Researcher: The target is an MFS transporter from Methanobacteriaceae: MRRKKYEVTDFNTMIQIIDSSTTVRLGFNTDNIPYIVPLSFGYEVVDGTIILYVHSASEGHKVDLISKNSQIKVEFDNFIKYYSVGHNFTCSYNSLMAEGKIEAILDDDEKLKALNLLLNHCDFSKKIDSNAKCMKITNVYKITLSNLSCKVHD

The starting nanobody, numbered sequentially along its chain, is: QVQLQESGGGLVQAGGSLRLSCAASGGTSRIRQMAWFRQAPGKAREFAAGISKVYGSTDYEDSVKGRFTISRDNAKNTMYLQMNSLKPEDTAVYYCAALRIAFADINRNEELYDYWGKGTQVTVSS

Co-folded model of the target and the binder:
């Protein structure tokens, strides 16, 4: 009961936390120390399932890790403010944890959709078309979320 | 803060037409869907028509499909509802609403809409 005080099970609240976040932390399995990387993201909700979209350069450590194991940990958190209640100091925040299945997007139309969802989330009004340079030089991945858990401290 | 302002309501005879407008201002870049909801006297507010800023797709409640057309002018940050073949049953306060969440389909659930206009009255006389 004590550790559930800030637990949130409302799906719409979880979506709002994701929408209000600017970056996501992805945790990859390794043989030794976990690999954690913060990324900008886009997202879409499809039939109650949250799908994230991220991009990276065409090569790198993340590409190798994904090919070996597509199961990852996904983390969001947002600090809101510090405040005082009498003589006590406290803060408001939210956090969300999920499991994710990460997959490369190979279809050009799906890749274009994903990149535009990413740009839209990053507060850009620009759109890209199928001829844009980033279509060729960027790996784009989708991450299907599951097993979400969420905490909100006002 | 996003602000929504409806206009174009009024009194019209059955069979007539009206065009509603919803001007959006403020931080509108994060808006992903816009919709018209309506509330007839003594009834719950219901979805009428919606449009996706992301996909350009539209959705209509069955009772208005084929008579109403929703559209956007991106340059003016304005959404329109062209209402044709109006019936007395279309008499309602019409509300503009905007939604930030990136749902793949047009969302009909009013609880998920983040911003609301004050509404504009449409009255259709027989």
């Amino acid at each position: 009961m004590r550790r559930k005080k800030y637990e949130v099970t409302d799906f719409n609240t979880m979506i709002q936390i994701i929408d209000s976040s600017t970056t996501v932390r992805l945790g990859f399995n390794t043989d030794n120390i976990p690999y954690i990387v913060p990324l900008s993201f886009g997202y879409e909700v499809v039939d109650g399932t949250i799908i994230l979209y991220v991009h990276s350069a065409s090569e790198g450590h993340k590409v190798d890790l994904i090919s070996k194991n597509s199961q990852i940990k996904v983390e969001f958190d947002n600090f809101i403010k510090y405040y005082s209640v009498g003589h006590n100091f406290t803060c408001s925040y939210n956090s969300l944890m999920a499991e994710g299945k990460i997959e490369a997007i190979l279809d050009d139309d799906e890749k274009l959709k994903a990149l535009n969802l990413l740009l839209n989330h990053c507060d850009f009004s620009k759109k890209i078309d199928s001829n844009a340079k980033c279509m060729k030089i960027t790996n784009v991945y989708k991450i299907t979320l599951s097993n979400l858990s969420c905490k909100v401290h006002d | 803060q996003v602000q929504l302002q409806e206009s174009g309501g009024g009194l019209v005879q059955a069979g007539g037409s009206l065009r509603l407008s919803c001007a959006a201002s403020g931080g509108t870049s994060r808006i992903r869907q816009m919709a018209w909801f309506r509330q007839a006297p003594g009834k719950a507010r219901e979805f009428a028509a919606g449009i996706s800023k992301v996909y350009g797709s539209t959705d209509y409640e069955d009772s208005v499909k084929g008579r109403f057309t929703i559209s956007r002018d991106n340059a003016k940050n304005t959404m329109y509802l062209q209402m044709n073949s109006l019936k007395p049953e279309d008499t309602a306060v019409y509300y503009c609403a905007a939604l930030r969440i990136a749902f793949a389909d047009i969302n009909r659930n009013e609880e998920l809409y983040d911003y609301w206009g004050k509404g504009t009255q449409v009255t259709v006389s027989s």

Modeller: All structures and outcomes here are computed predictions, not experimental measurements.

Researcher: The first step is S29I/R30S/R100N. What do those binder residues touch, and what happens?

Modeller: In the CDR1 loop, S29 hydrogen-bonds to target D123. R30 rests against D123, forms a salt bridge with target D19 and hydrogen-bonds to the target backbone at D19 and H121. R100, in CDR3, also pairs with D19. The variant ranks lower and has no reliable placement. Removing two positive charges around D19 may be responsible, though the mutations are not separated here.

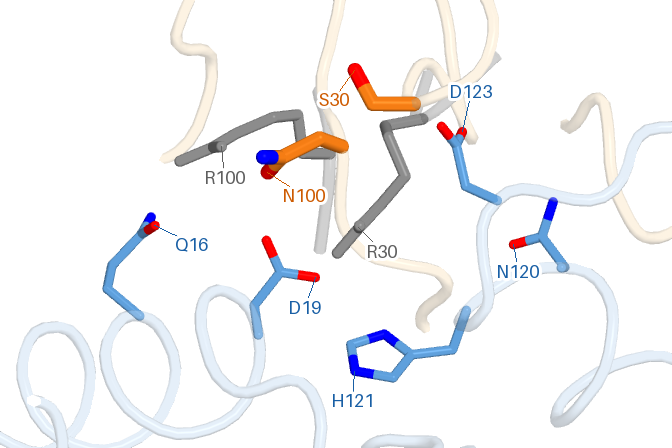
R30S and R100N overlaid on the earlier pose near target D19, H121 and D123, with old side chains gray, new ones orange and target residues blue. In every panel, a dashed line is a polar contact in that particular model; the description keeps to bonds found in a majority of the models.

Researcher: What about Y55L in CDR2? The tyrosine hydrogen-bonds to target E44 and lies against K113.

Modeller: Predicted binding is about the same, so Y55 stays. Leucine contacts target K113 and L117, while binder V54 reaches L117 and N120 and binder K53 gains a backbone hydrogen bond with K127. These additions may offset the lost bond to E44.

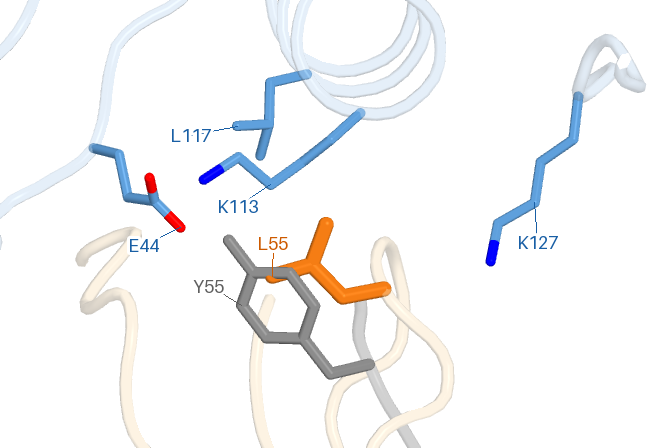
Y55L beside target E44, K113, L117 and K127.

Researcher: Next is I101V/D105F in CDR3. I101 nestles against the target helix at I15, Q16 and D19, and D105 sits near the similarly charged target D47.

Modeller: The modelled interaction gets weaker, and the binder's position becomes uncertain. Valine may be too short to cover the helix, or phenylalanine may suit the acidic loop poorly.

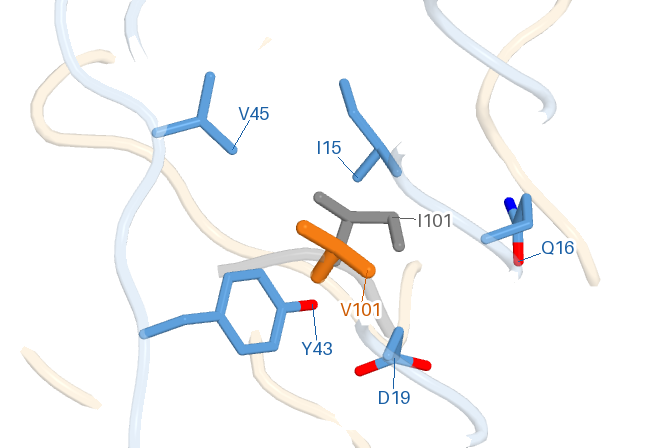
I101V overlaid on the earlier pose near target I15, Q16 and D19.

Researcher: And R30Y alone, replacing the arginine that contacts target D19, H121 and D123?

Modeller: It ranks lower than the starting design, with no dependable contacts to inspect. Tyrosine probably cannot reproduce arginine's positive charge and multiple hydrogen-bond donors among these acids and backbone oxygens.

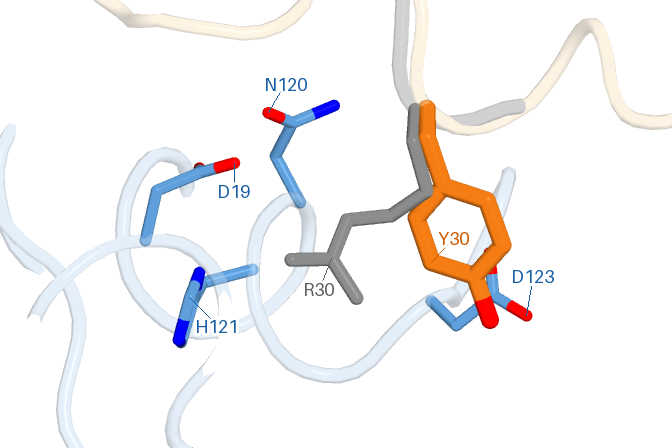
R30Y overlaid on the earlier pose near target D19, H121 and D123.

Researcher: How does R30S fare, with a small polar residue facing those same partners?

Modeller: Predicted binding is weaker, and the pose is unresolved. Since both a large and a small neutral replacement lose ground, arginine's charge and reach seem to matter here.

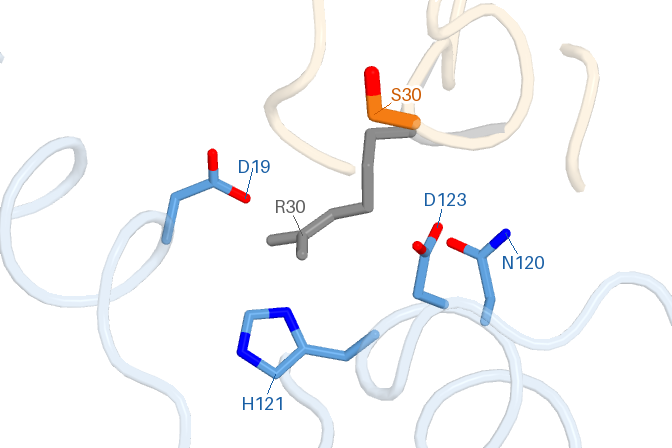
R30S overlaid on the earlier pose near target D19, H121 and D123.

Researcher: What does L112Y do? That CDR3 leucine only grazes target N12.

Modeller: The modelled interface improves, making this the best design so far. Tyrosine settles against N12, and binder Y55 gains packing against target E44. The larger ring plausibly spans a gap that leucine leaves open.

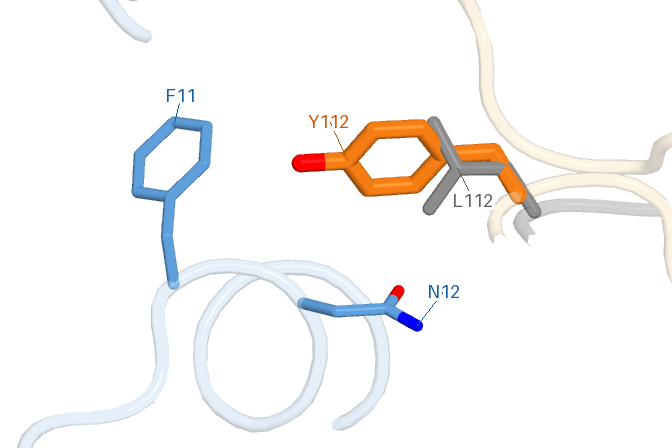
L112Y beside target F11 and N12.

Researcher: With L112Y carried forward, the next mutation is R100W, at the arginine paired with target D19.

Modeller: Predicted binding is much weaker, and no trustworthy arrangement emerges. Tryptophan cannot form the salt bridge, and its rigid bulk may also be hard to fit beside the target helix.

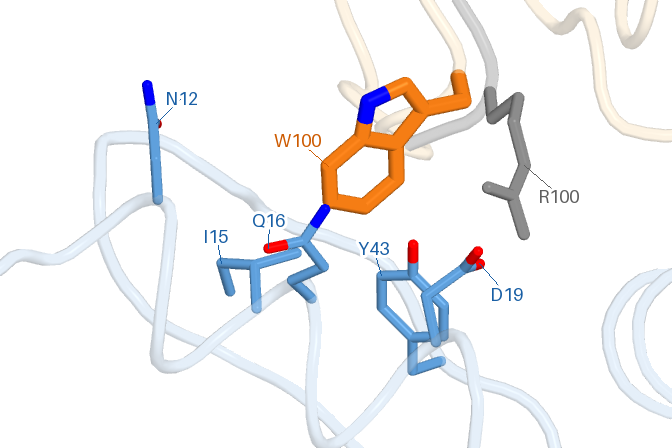
R100W near target I15, Q16, D19 and Y43.

Researcher: Then comes A102Q/A104R. Both alanines make backbone-to-backbone hydrogen bonds with V45 in a target strand. A102 also touches target Y43 and has a backbone hydrogen bond with it, while A104 lies against target E44 and V46.

Modeller: The modelled interaction gets stronger, and both mutations are kept. The old contacts of both positions persist. Q102 adds packing against target E44 and L117 and a hydrogen bond to N120. R104 forms a salt bridge with E44, although it approaches the positive target K113, and binder Y55 loses its packing against E44. The longer side chains appear to add contacts without disturbing the backbone pairing, but neither can be credited alone.

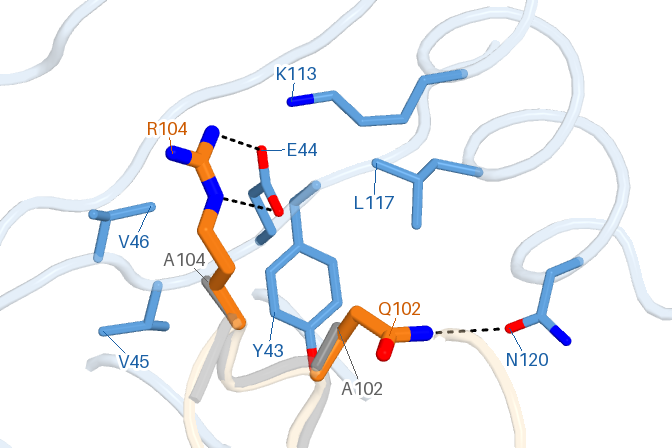
A102Q/A104R among target Y43, E44, V45, K113, L117 and N120.

Researcher: What about D105R, reversing the negative charge next to target D47?

Modeller: It ranks far lower than the best design so far. R105 does form a salt bridge with D47, and binder V54 and Y55 gain contact with target N120 and K113, respectively. However, binder R32 loses its hydrogen bond to N120, and binder I101 loses its packing against target Q16 and D19. The new charge pair may come at the expense of the hold on the helices.

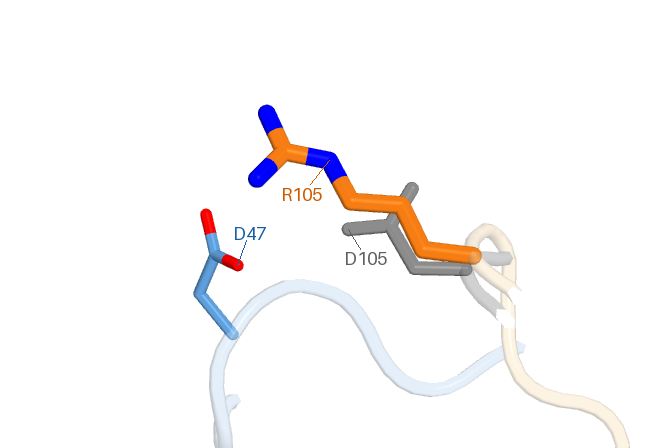
D105R beside target D47.

Researcher: Next is R30M/Y55N/Q102V. R30 now pairs with both target D19 and D123, Y55 bonds to E44, and Q102 reaches from the target strand to L117 and N120.

Modeller: The modelled interface deteriorates sharply, leaving no credible pose. Polar contacts are disturbed in all three binder loops at once, so the loss cannot be assigned to one mutation.

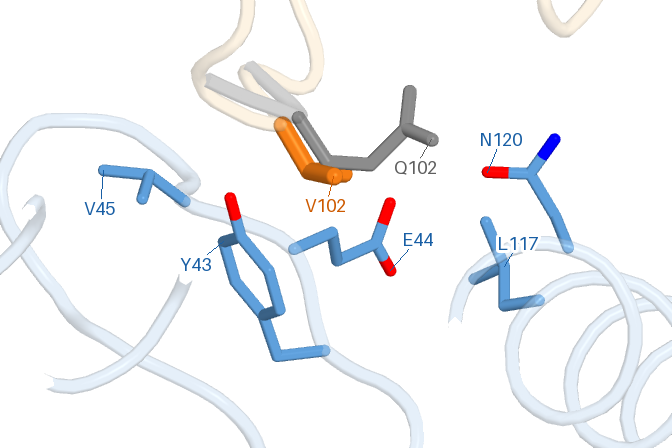
Q102V overlaid on the earlier pose near target Y43, E44, L117 and N120.

Researcher: And R104F, at the arginine that lies along target E44 and V46 and pairs with E44?

Modeller: The modelled interaction gets much weaker, and the binder cannot be placed reliably. Phenylalanine offers bulk without charge, which suggests that a large residue here needs to complement E44.

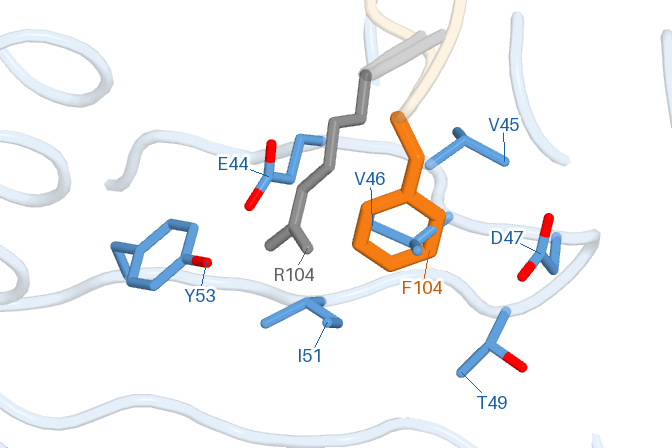
R104F overlaid on the earlier pose near target E44, V45 and V46.

Researcher: How about Y55L/D105R? Y55 hydrogen-bonds to target E44, and D105 still neighbours target D47.

Modeller: This pair ranks far lower, with its geometry uncertain. Leucine made little difference in the starting design, but here it fails to compensate for D105R, which was already costly alone.

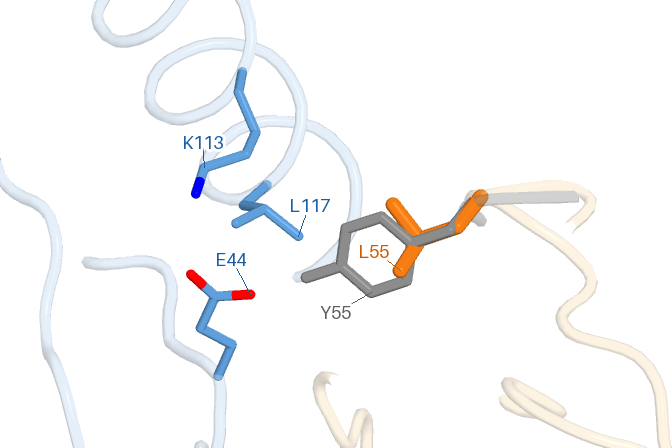
Y55L overlaid on the earlier pose near target E44, K113 and L117.

Researcher: The next step is I101V/R104Y/D114M. I101 covers the target helix around I15, R104 pairs with target E44, and D114 just brushes target Q16.

Modeller: Predicted binding is far weaker, and the new contacts cannot be trusted. Losing the E44 salt bridge to an aromatic residue would fit the R104F result, though the other mutations may contribute.

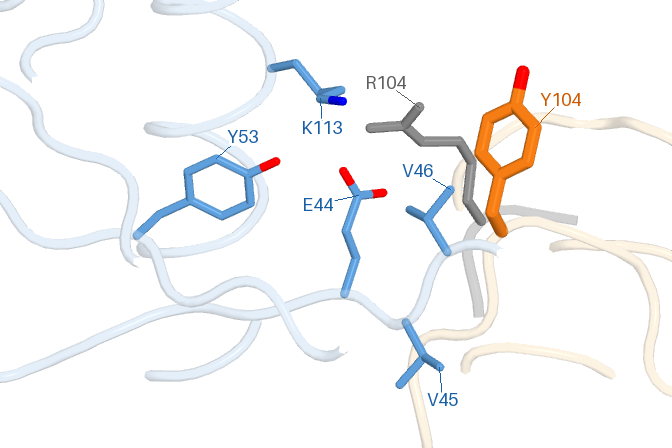
R104Y near target E44, V46 and K113.

Researcher: What happens with R30P/R104Y/D114Y? This changes the contacts with target E44 and Q16 again, along with R30's bonds around target D19, H121 and D123.

Modeller: The modelled interface deteriorates greatly, with no settled pose. Proline has none of arginine's hydrogen-bond donors and restricts the loop backbone. Removing both arginines from acidic patches is a plausible cause, but the individual effects are unknown.

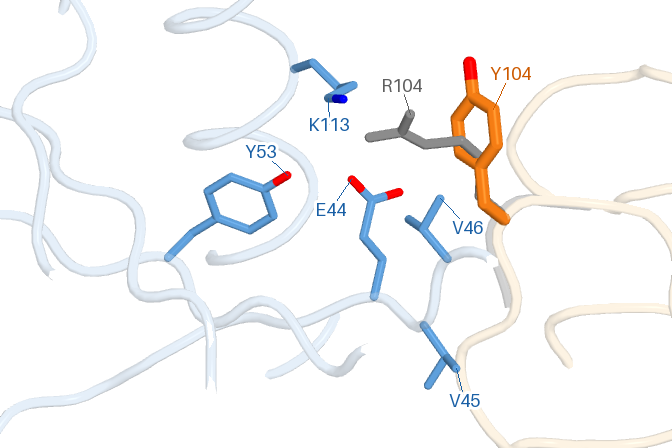
R104Y overlaid on the earlier pose near target E44, V46 and K113.

Researcher: And F103Y/D105R/N107Q? F103 rests on target V45, D105 is close to target D47, and N107 has no consistent partner.

Modeller: Predicted binding is stronger, and all three mutations join the best design so far. Y103 keeps the V45 contact, R105 forms a salt bridge with D47, and Q107 still lacks a regular partner. Binder R32 gains a hydrogen bond to target H121, binder K53 a backbone hydrogen bond with K127, and binder V54 packing against N116. R104 is no longer close to target K113, while Q102 loses its bond to N120 and Y112 its packing against N12.

D105R made the same salt bridge alone and ranked far lower, so that bridge cannot be the whole explanation. One or both companion mutations may help the loop accommodate it, but their own contacts do not show how.

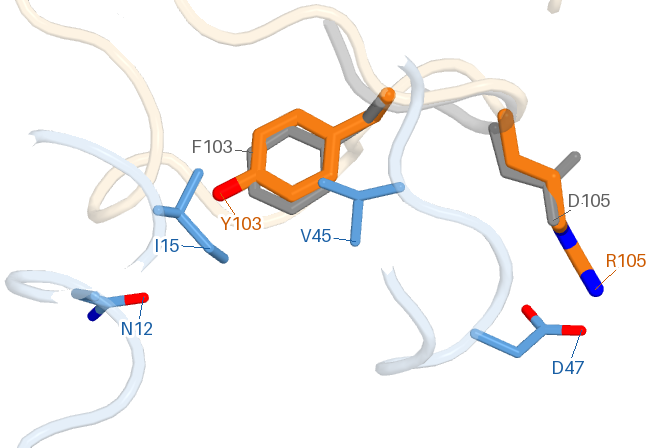
F103Y and D105R near target N12, I15, V45 and D47.

Researcher: What does Q102Y do to that design? The glutamine bonds to the target strand through its backbone and fits against Y43, E44 and L117.

Modeller: It ranks much lower and yields no convincing placement. This position accepts alanine and glutamine, so a rigid aromatic ring may crowd the site and disrupt the backbone pairing.

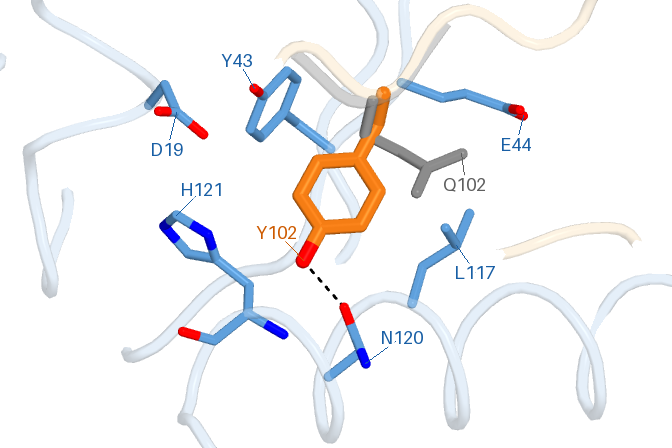
Q102Y overlaid on the earlier pose near target Y43, E44, L117 and N120.

Researcher: And S29K/I101V? S29 hydrogen-bonds to target D123, and I101 now contacts target I15 and D19.

Modeller: The modelled interaction gets much weaker. K29 loses the D123 bond and only skims D19, while V101 has no persistent target contact. Lysine may be too long for serine's role and valine too short for isoleucine's, although neither is tested alone.

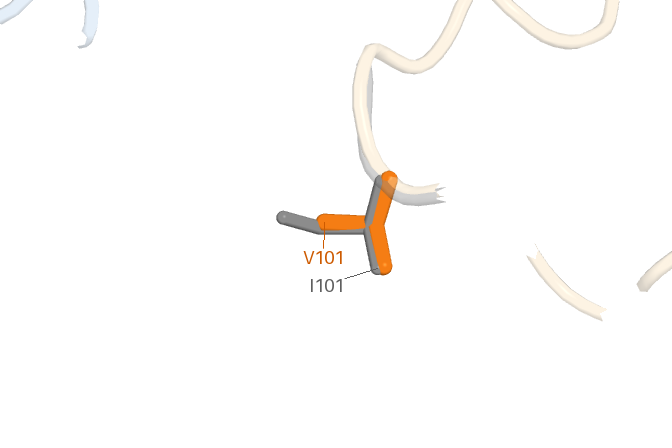
I101V, with the old binder overlaid on the new pose.

Researcher: Which design comes out best overall?

Modeller: The one carrying A102Q/F103Y/A104R/D105R/N107Q/L112Y. It ranks far higher than the start, and its interface is predicted with moderate confidence. Its sequence is: QVQLQESGGGLVQAGGSLRLSCAASGGTSRIRQMAWFRQAPGKAREFAAGISKVYGSTDYEDSVKGRFTISRDNAKNTMYLQMNSLKPEDTAVYYCAALRIQYRRIQRNEEYYDYWGKGTQVTVSS

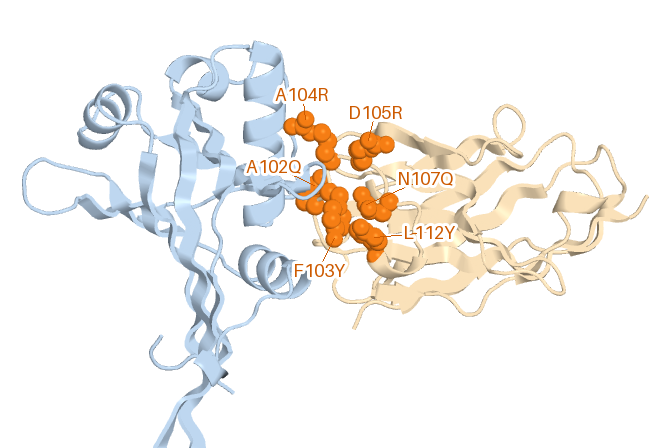
The whole final complex, with the target pale blue, the binder pale orange and side chains that differ from the start as orange spheres.

Researcher: What does this target want from a binder?

Modeller: The predictions favor arginines around target D19. Binder R32 and R100 form salt bridges with it, while R30 bonds to the target backbone and its small neighbour S29 bonds to D123. Isoleucine appears to suit binder position 101, against the target helix.

Along the target strand, they favor backbone pairing with V45 through binder positions 102 and 104, with a flexible glutamine at 102, an aromatic ring at 103 and an arginine at 104 facing E44. Binder V54 and Y55 add packing on the helix around target K113 to N120. Tyrosine at binder position 112 helps when introduced, although its packing does not persist. Arginine at 105 is favored only in the company of F103Y/N107Q.

The predictions argue against neutral replacements for binder R30 or R100, aromatic residues at 102 or 104, and adding a salt bridge at the cost of contacts elsewhere.